Scientist: The target is a RelE/ParE family toxin from a type II toxin-antitoxin system of Burkholderiales.

Its sequence: MQIRFRPQARQEVLDAADWYRQRMPGLDREFLLAVDAAVKAAAARPLTFPVIEESMRRVLVKRFPYSIVFDVLGQDLIVLAVFHRRRQPISWRLRK

The starting nanobody, numbered sequentially: QVQLQESGGGLVQAGGSLRLSCTASGRTFSEYTMGWFRQAPGKDREFVAAIFAVTGITDNAGSVKGRFTISRDNAKNTVYLQMNSLKPEDTAVYYCAAEELVSPPGRSDFRYWGQGTQVTVSS

This is the structural model for those sequences.
């Protein structure tokens, strides 16, 4: 299964990592490792993650208060959003 | 297991550019998160940049942000560090590193290391 990021989701990861780097150097790397692990888990067994809207599913980023919204299209896992629990975007559906 | 070999180090004038390469031998290069670290004389080894195995996202230390770019070519089992706008403070031995990490242990240590390549930036 191939991993694909929508542009908005990729930017959300980069913004979050930059925020963690400014708080404490090295924390950005821990965050990005956790994102990597979450995406790998979703790609390995996507149907084990709860549906949140239509066919879209959510995986949590361990140890960080972030969620990842994804969909499966054929052999692709599409990352639609990566957001802090308190800043959920309104319309990730438009990113499909 | 992976074995790493750096190349591309050398002497360069301040303001110049240099590209480091790190070739991996062993299996499954695409499954490793790759990083660059450096150690200046008399200082601790410090993180420079990483490129993550699954997402392909890159991360840089603040001291090199905007000047250094990490990239990888999985077909060639190679990771690169493009270094621009070099400063004398960038003088160090540069190490390639690899980590096969799916669930992070809460540490920033990489398991596999190259021998290092010297970069010297003259003023």

Colleague: The structures and binding effects here are model predictions, and experiments might show otherwise.

Scientist: The first mutant changes the nanobody's Gly106 to Thr, in CDR3. The glycine grazes the target's Glu30 and Arg63. What happens?

Colleague: It is expected to help, and becomes the parent sequence. Thr106 only brushes Arg63, so contacts don't explain the gain; threonine may restrain the loop.

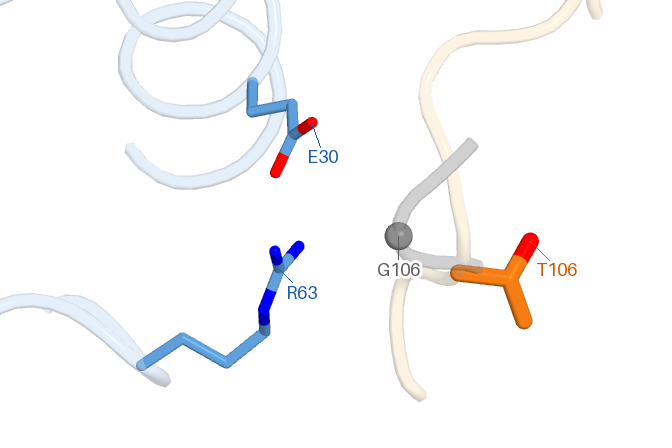
Gly106 to Thr near target Glu30 and Arg63, with the old side chain gray, the new one orange and target residues blue. Each close-up shows one of several predicted models, with close polar atoms joined by dashes; only those that persist from model to model count as bonds in the text.

Scientist: What about Ala53 to Pro, in CDR2? The alanine just reaches the target's Asp36.

Colleague: That is predicted to impair binding greatly. Pro53 packs against Asp36 and binder Phe110 meets target Arg29, but binder Phe47 and Phe52 lose Arg29, and Ile57 loses target Leu32. In this background, proline seems to shift the binding face.

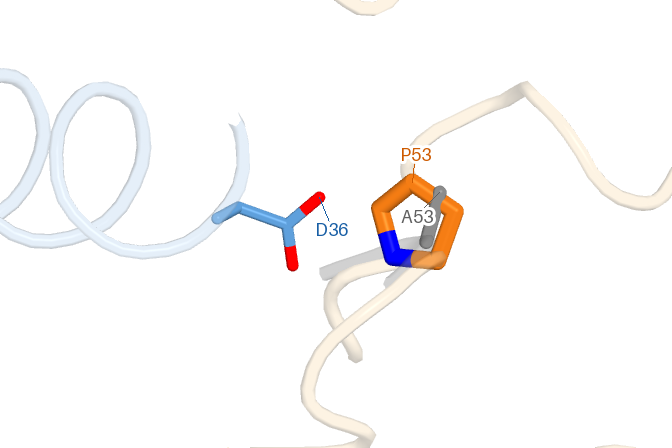
Ala53 to Pro beside target Asp36.

Scientist: Next, Thr55 to Arg in CDR2, with Ser103 to Arg and Arg107 to Gln in CDR3. Thr55 sits against the target's Phe5, Asp36 and Val39 and hydrogen-bonds to Asp36. Ser103 skims target Lys62, and Arg107 target Leu33.

Colleague: This mutant is far less likely to bind, by the model, which finds no reliable placement for it. Arginine may not fit threonine's snug site, though any of the three could be responsible.

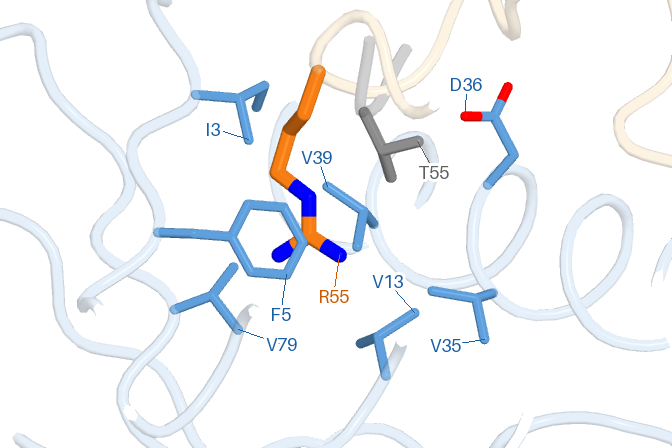
Thr55 to Arg, laid onto the earlier pose, among target residues including Phe5, Asp36 and Val39.

Scientist: And Asp109 to Arg? That CDR3 aspartate has no lasting contact with the target.

Colleague: It is expected to hurt. Arginine makes no stable contact either, so the cause may be indirect, through loop shape or added positive charge.

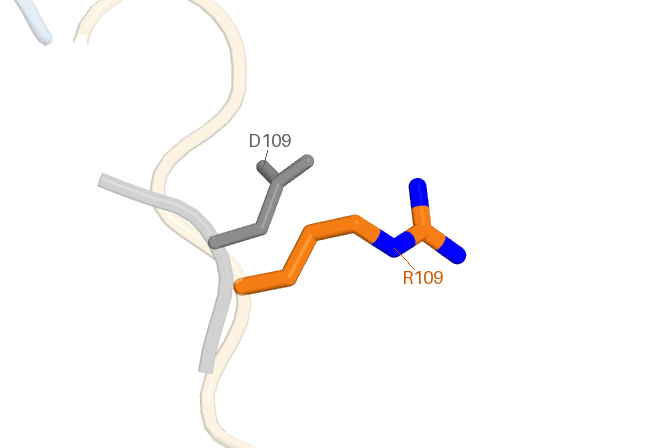
Asp109 to Arg, with no target residue close enough to draw.

Scientist: How about Ser103 to Gly alone, where the serine lightly touches the target's Lys62?

Colleague: Binding is predicted to diminish sharply, and the pose becomes uncertain. So faint a contact hardly explains that; perhaps serine helps hold CDR3 in shape.

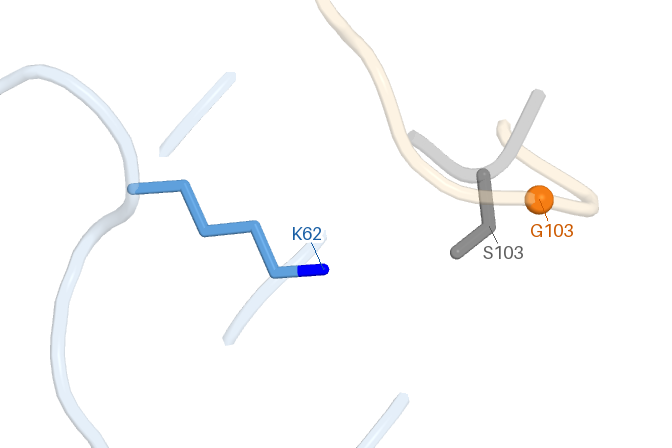
Ser103 to Gly near target Lys62.

Scientist: In CDR2, Val54 rests against the target's Ile3, Asp36, Val39 and Lys40, with a backbone hydrogen bond to Asp36. What does Val54 to Arg do?

Colleague: It is expected to hurt badly, leaving no trustworthy complex. A long, positive side chain probably fits poorly on this partly hydrophobic patch beside Lys40.

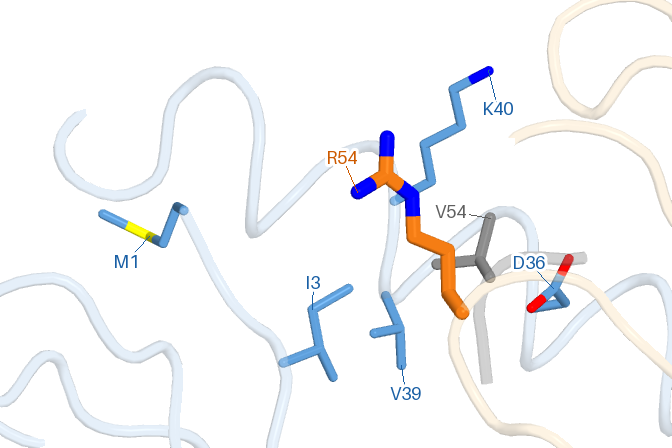
Val54 to Arg beside target Met1, Ile3, Asp36, Val39 and Lys40.

Scientist: Then Val102 to Asn, in CDR3, where the valine has no consistent target contact?

Colleague: Predicted binding is essentially unchanged, so the parent sequence stays. Asn102 hydrogen-bonds to target Lys40 and binder Ile57 reaches target Phe5, but binder Leu101 leaves target Ala37. These may cancel out.

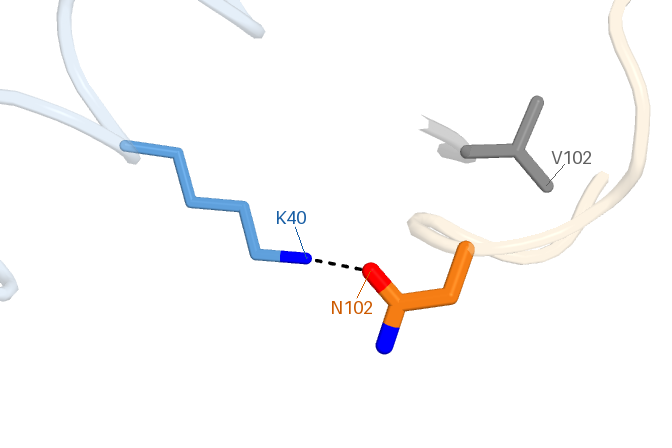
Val102 to Asn near target Lys40.

Scientist: Now Glu31 to Asp in CDR1, Ala53 to Pro, and Leu101 to Val in CDR3. Glu31 makes no regular contact, Ala53 grazes the target's Asp36, and Leu101 lies against its Asp36, Ala37 and Lys40.

Colleague: Together they are predicted to improve binding, and all three enter the parent sequence. Val101 packs against Ala37 and Lys40 and adds a backbone hydrogen bond to Lys40, while binder Phe52 gains Asp36. Asp31 stays clear, and Pro53 only grazes Asp36. Smaller valine may let the backbone approach, but credit can't be divided. Proline's effect apparently depends on its company.

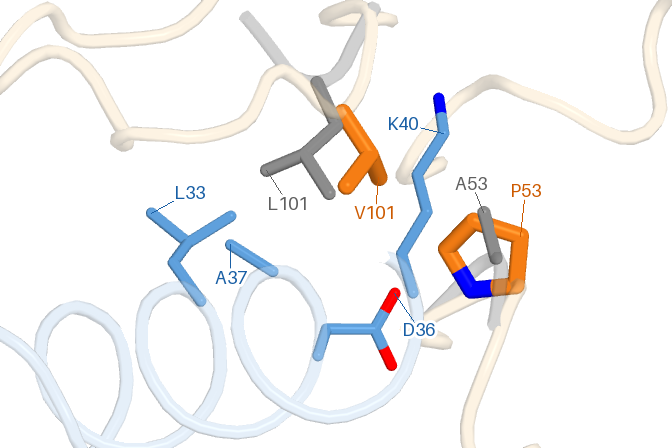
Leu101 to Val and Ala53 to Pro, with target Leu33, Asp36, Ala37 and Lys40.

Scientist: Within CDR3, take Pro104 to Arg, Pro105 to Ala and Ser108 to Gly. Both prolines lean on the target's Lys62, Pro105 also on its Ala37, and Ser108 has no firm contact.

Colleague: The model makes this mutant much less likely to bind. None of the new residues settles on the target, and binder Val101 loses its packing and hydrogen bond with Lys40. Removing two prolines and adding glycine plausibly slackens the loop.

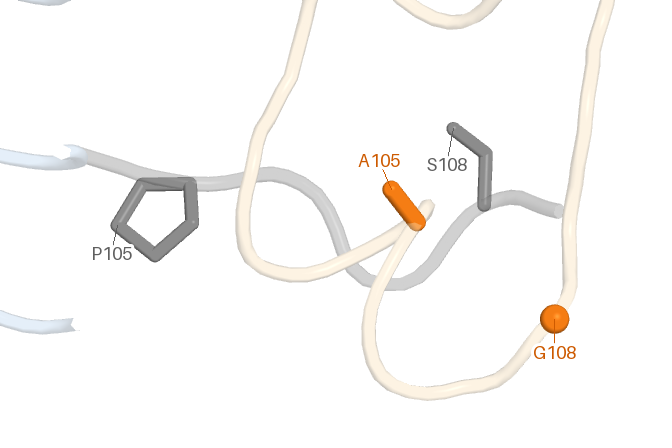
Pro105 to Ala and Ser108 to Gly, with the old binder laid onto the new pose and no target residue close enough to draw.

Scientist: What of Glu99 to Ile, Val102 to Asn and Pro105 to Ala, all in CDR3? Glu99 has no stable contact, Val102 brushes the target's Ala37, and Pro105 meets its Ala37 and Lys62.

Colleague: Binding is expected to stay about level, and none is kept. Ile99 grazes target Leu33, Asn102 grazes Ala37 and Lys40, and Ala105 lifts away. Binder Asp31 gains a salt bridge to Lys40, and Ile57 meets target Leu14. Perhaps offsetting that, binder Phe52 loses Asp36, Val101 its hydrogen bond, and framework Lys65 its salt bridge to target Asp18.

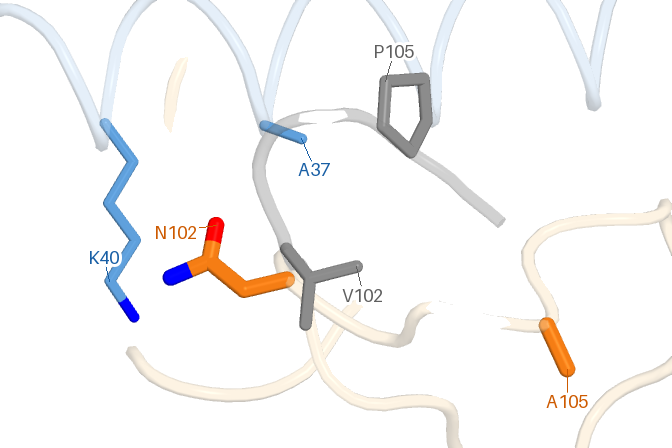
Pro105 to Ala and Val102 to Asn near target Ala37 and Lys40, with the old binder laid onto the new pose.

Scientist: And Pro105 to Ala by itself, at that spot against the target's Ala37 and Lys62?

Colleague: Alone, it is predicted to impair binding. Alanine gives up both contacts and merely brushes target Leu33. The ring probably supplies packing and stiffness, a loss the previous mutant's other substitutions may have masked.

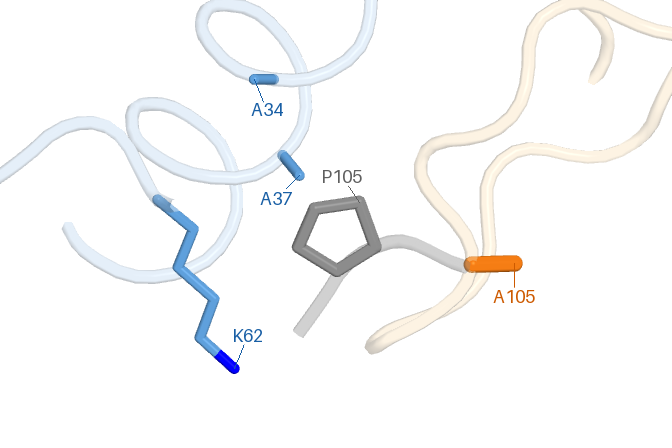
Pro105 to Ala with target Ala34, Ala37 and Lys62.

Scientist: Consider Val101 to Leu, Pro104 to Arg and Thr106 to Asp. Val101 touches the target's Ala37 and Lys40, hydrogen-bonding to the latter. Pro104 rests on target Lys62, and Thr106 now has no steady contact.

Colleague: A steep drop in binding is predicted, with no dependable pose. Leu101 was tolerated earlier, so suspicion leans toward the others, such as arginine beside positive Lys62, but none is isolated.

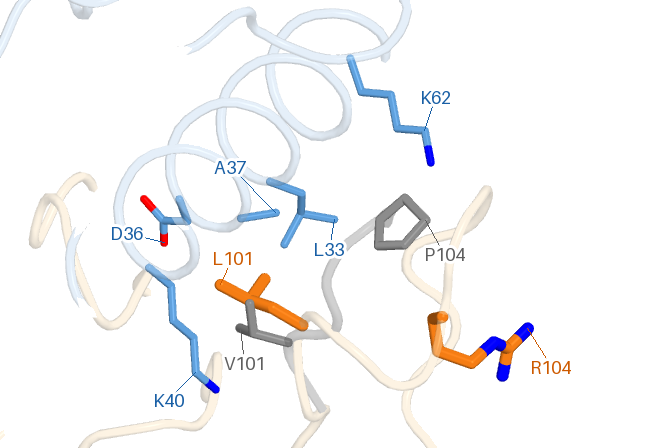
Val101 to Leu and Pro104 to Arg, with target Leu33, Asp36, Ala37, Lys40 and Lys62.

Scientist: In CDR2, what about Phe52 to Leu, Gly56 to Pro and Asp59 to Glu? Phe52 covers the target's Arg29, Leu32, Leu33 and Asp36. Gly56 skims its Arg10, and Asp59 touches its Leu32, near the like-charged Asp28.

Colleague: They are expected to hurt severely, and the model cannot place the nanobody with confidence. Leucine offers less surface than the ring, and proline could distort the turn; either might contribute.

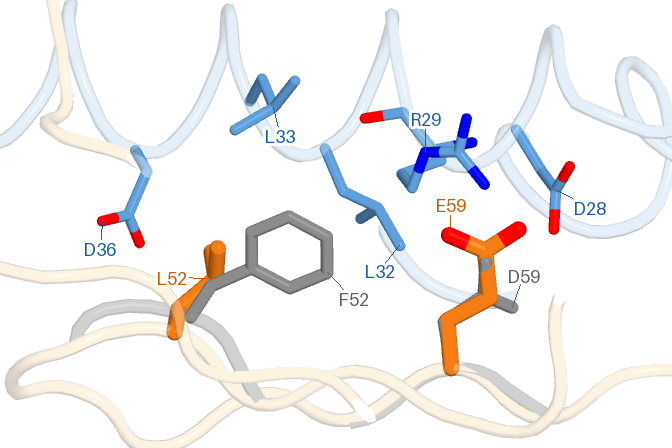
Phe52 to Leu and Asp59 to Glu, laid onto the earlier pose, with target Asp28, Arg29, Leu32, Leu33 and Asp36.

Scientist: Suppose instead Phe52 to Arg, Gly56 to Ala and Arg107 to Lys. The first two start from those same contacts, and Arg107 holds nothing steadily.

Colleague: This mutant is less likely to bind, by the model. Arg52 keeps target Leu32 and Asp36 but loses Arg29 and Leu33, a plausible cost. Ala56 grazes Asp36, and Lys107 grazes target Glu30 and Leu33. Binder Asp31 pairs with target Lys40, Pro53 packs on Asp36 and Pro105 on target Ala34, while Lys65 loses its salt bridge.

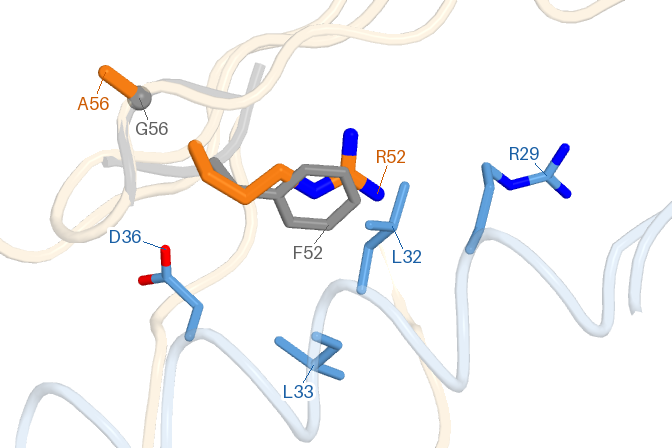
Phe52 to Arg and Gly56 to Ala, with target Arg29, Leu32, Leu33 and Asp36.

Scientist: And Phe52 to His alone, swapping the ring that lies across the target's Arg29, Leu32, Leu33 and Asp36?

Colleague: That is predicted to diminish binding greatly, with no convincing pose. A smaller, polar ring probably covers the leucines poorly. Arginine's long stem may have compensated partly in the previous mutant.

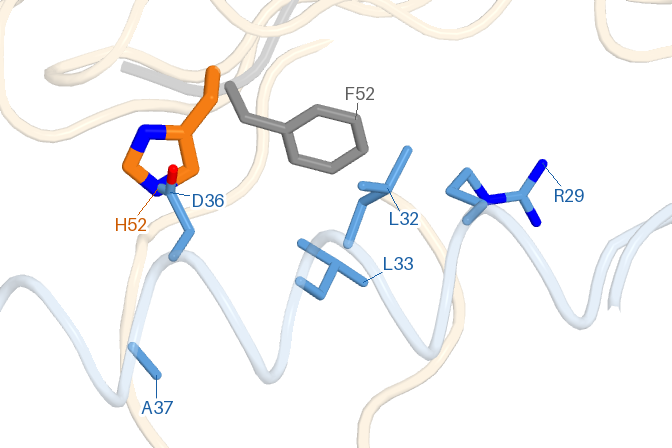
Phe52 to His, laid onto the earlier pose, with target Arg29, Leu32, Leu33, Asp36 and Ala37.

Scientist: What about Val102 to Trp, Arg107 to Glu and Phe110 to Asp, in CDR3? Val102 just reaches the target's Ala37, Phe110 its Arg29, and Arg107 has no lasting partner.

Colleague: The set is expected to hurt a great deal, and no reliable complex emerges. Such light contacts explain little; tryptophan's bulk or the loss of Phe110 might upset the loop's fold.

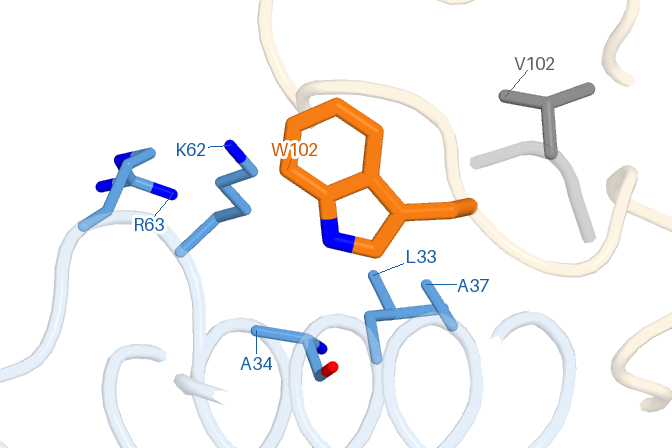
Val102 to Trp, laid onto the earlier pose, with target Leu33, Ala34, Ala37, Lys62 and Arg63.

Scientist: Take Phe52 to Trp, Thr55 to Ala and Asp59 to Lys. Phe52 spans the target's Arg29, Leu32, Leu33 and Asp36. Thr55 meets its Phe5 and Val39 and hydrogen-bonds to Asp36, and Asp59 sits by its Asp28 and Leu32.

Colleague: By the model, binding is far less likely and the placement unresolved. Tryptophan may be too large, and alanine lacks threonine's hydroxyl. Any benefit from lysine near Asp28 can't be judged in this company.

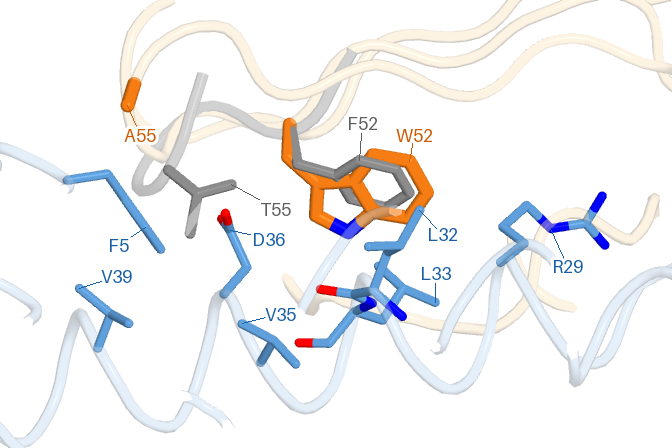
Thr55 to Ala and Phe52 to Trp, laid onto the earlier pose, among target residues including Phe5, Leu32, Leu33 and Asp36.

Scientist: How do Glu99 to Ile, Ser108 to Gly and Arg111 to Asp fare? None of these CDR3 residues touches the target consistently.

Colleague: They are predicted to boost binding and join the parent sequence. Ile99 packs against target Leu33, Gly108 grazes Arg29 and Leu33, and Asp111 stays clear. Binder Asp31 forms a salt bridge with target Lys40, and Ile57 reaches target Leu14. Binder Phe52 and Thr55 stop packing against Asp36, and Lys65 loses its salt bridge. Covering Leu33 with a hydrophobic side chain is a plausible benefit, though Ile99 is never tested alone.

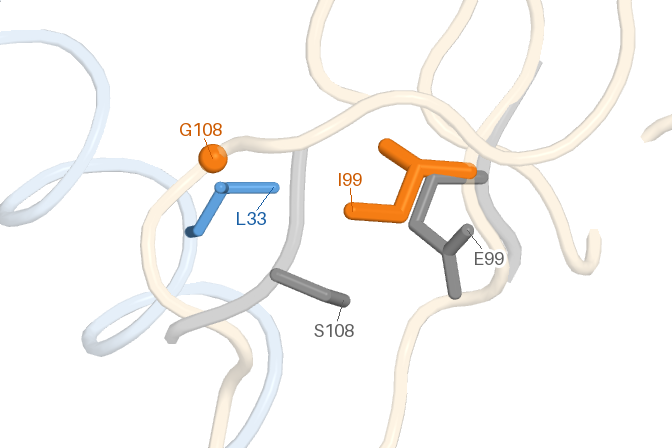
Ser108 to Gly and Glu99 to Ile near target Leu33, with the old binder laid onto the new pose.

Scientist: What about Phe52 to Leu, Thr55 to Ser and Val102 to Ala? Phe52 lies on the target's Arg29, Leu32 and Leu33. Thr55 touches its Phe5 and hydrogen-bonds to Arg10 and Asp36, and Val102 skims its Ala37.

Colleague: These are predicted to impair binding heavily, leaving the pose undetermined. Each trims nonpolar surface, which may loosen the fit even though serine keeps a hydroxyl.

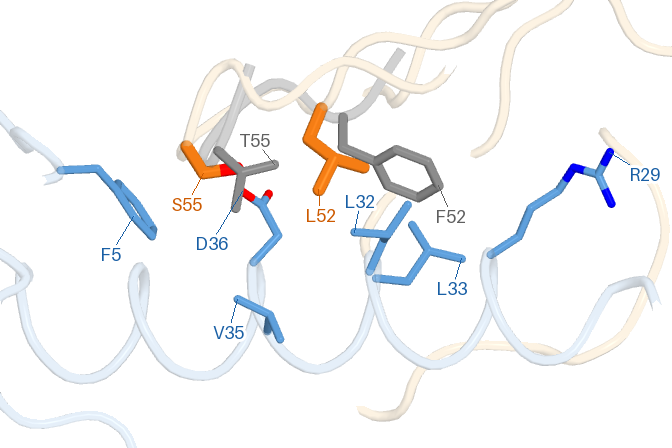
Thr55 to Ser and Phe52 to Leu, with target Phe5, Arg29, Leu32, Leu33, Val35 and Asp36.

Scientist: Which design comes out best overall?

Colleague: The current parent sequence, which has a confidently modelled interface and is far more likely to bind than the start, by the model. It carries Glu31 to Asp, Ala53 to Pro, Glu99 to Ile, Leu101 to Val, Gly106 to Thr, Ser108 to Gly and Arg111 to Asp.

Its sequence: QVQLQESGGGLVQAGGSLRLSCTASGRTFSDYTMGWFRQAPGKDREFVAAIFPVTGITDNAGSVKGRFTISRDNAKNTVYLQMNSLKPEDTAVYYCAAIEVVSPPTRGDFDYWGQGTQVTVSS

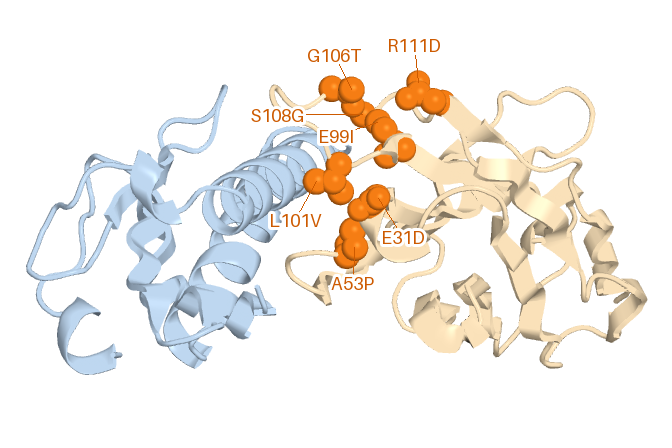
The final complex, with the target pale blue, the binder pale orange and side chains that differ from the start as orange spheres.

Scientist: So what does this target want from a binder?

Colleague: The predictions favor close, mostly nonpolar cover of the target helix running from Arg29 to Lys40, anchored by hydrogen bonds. In the binder's CDR2, that means phenylalanine at 52 over Arg29, Leu32 and Leu33, compact valine at 54 against Asp36 and Val39, and threonine at 55 bonding to Asp36. The backbone of binder residues 55 and 56 bonds to target Arg10, while Ile57 covers target Val13, Leu14 and Leu32, and framework Phe47 supports Arg29.

In CDR3, they favor Ser103 and Pro105, the latter against target Ala34 and Lys62. Hydrophobic Ile99 on target Leu33, Val101 bonding through its backbone to target Lys40, and acidic Asp31 in CDR1 pairing with that lysine also fit, though each arrived with other substitutions.

They disfavor replacing the binder's Phe52, putting arginine at 54 or 109, and loosening CDR3 at 103 or 105. Every mutant that alters Thr55 or Pro104 also fares much worse, though neither is changed alone.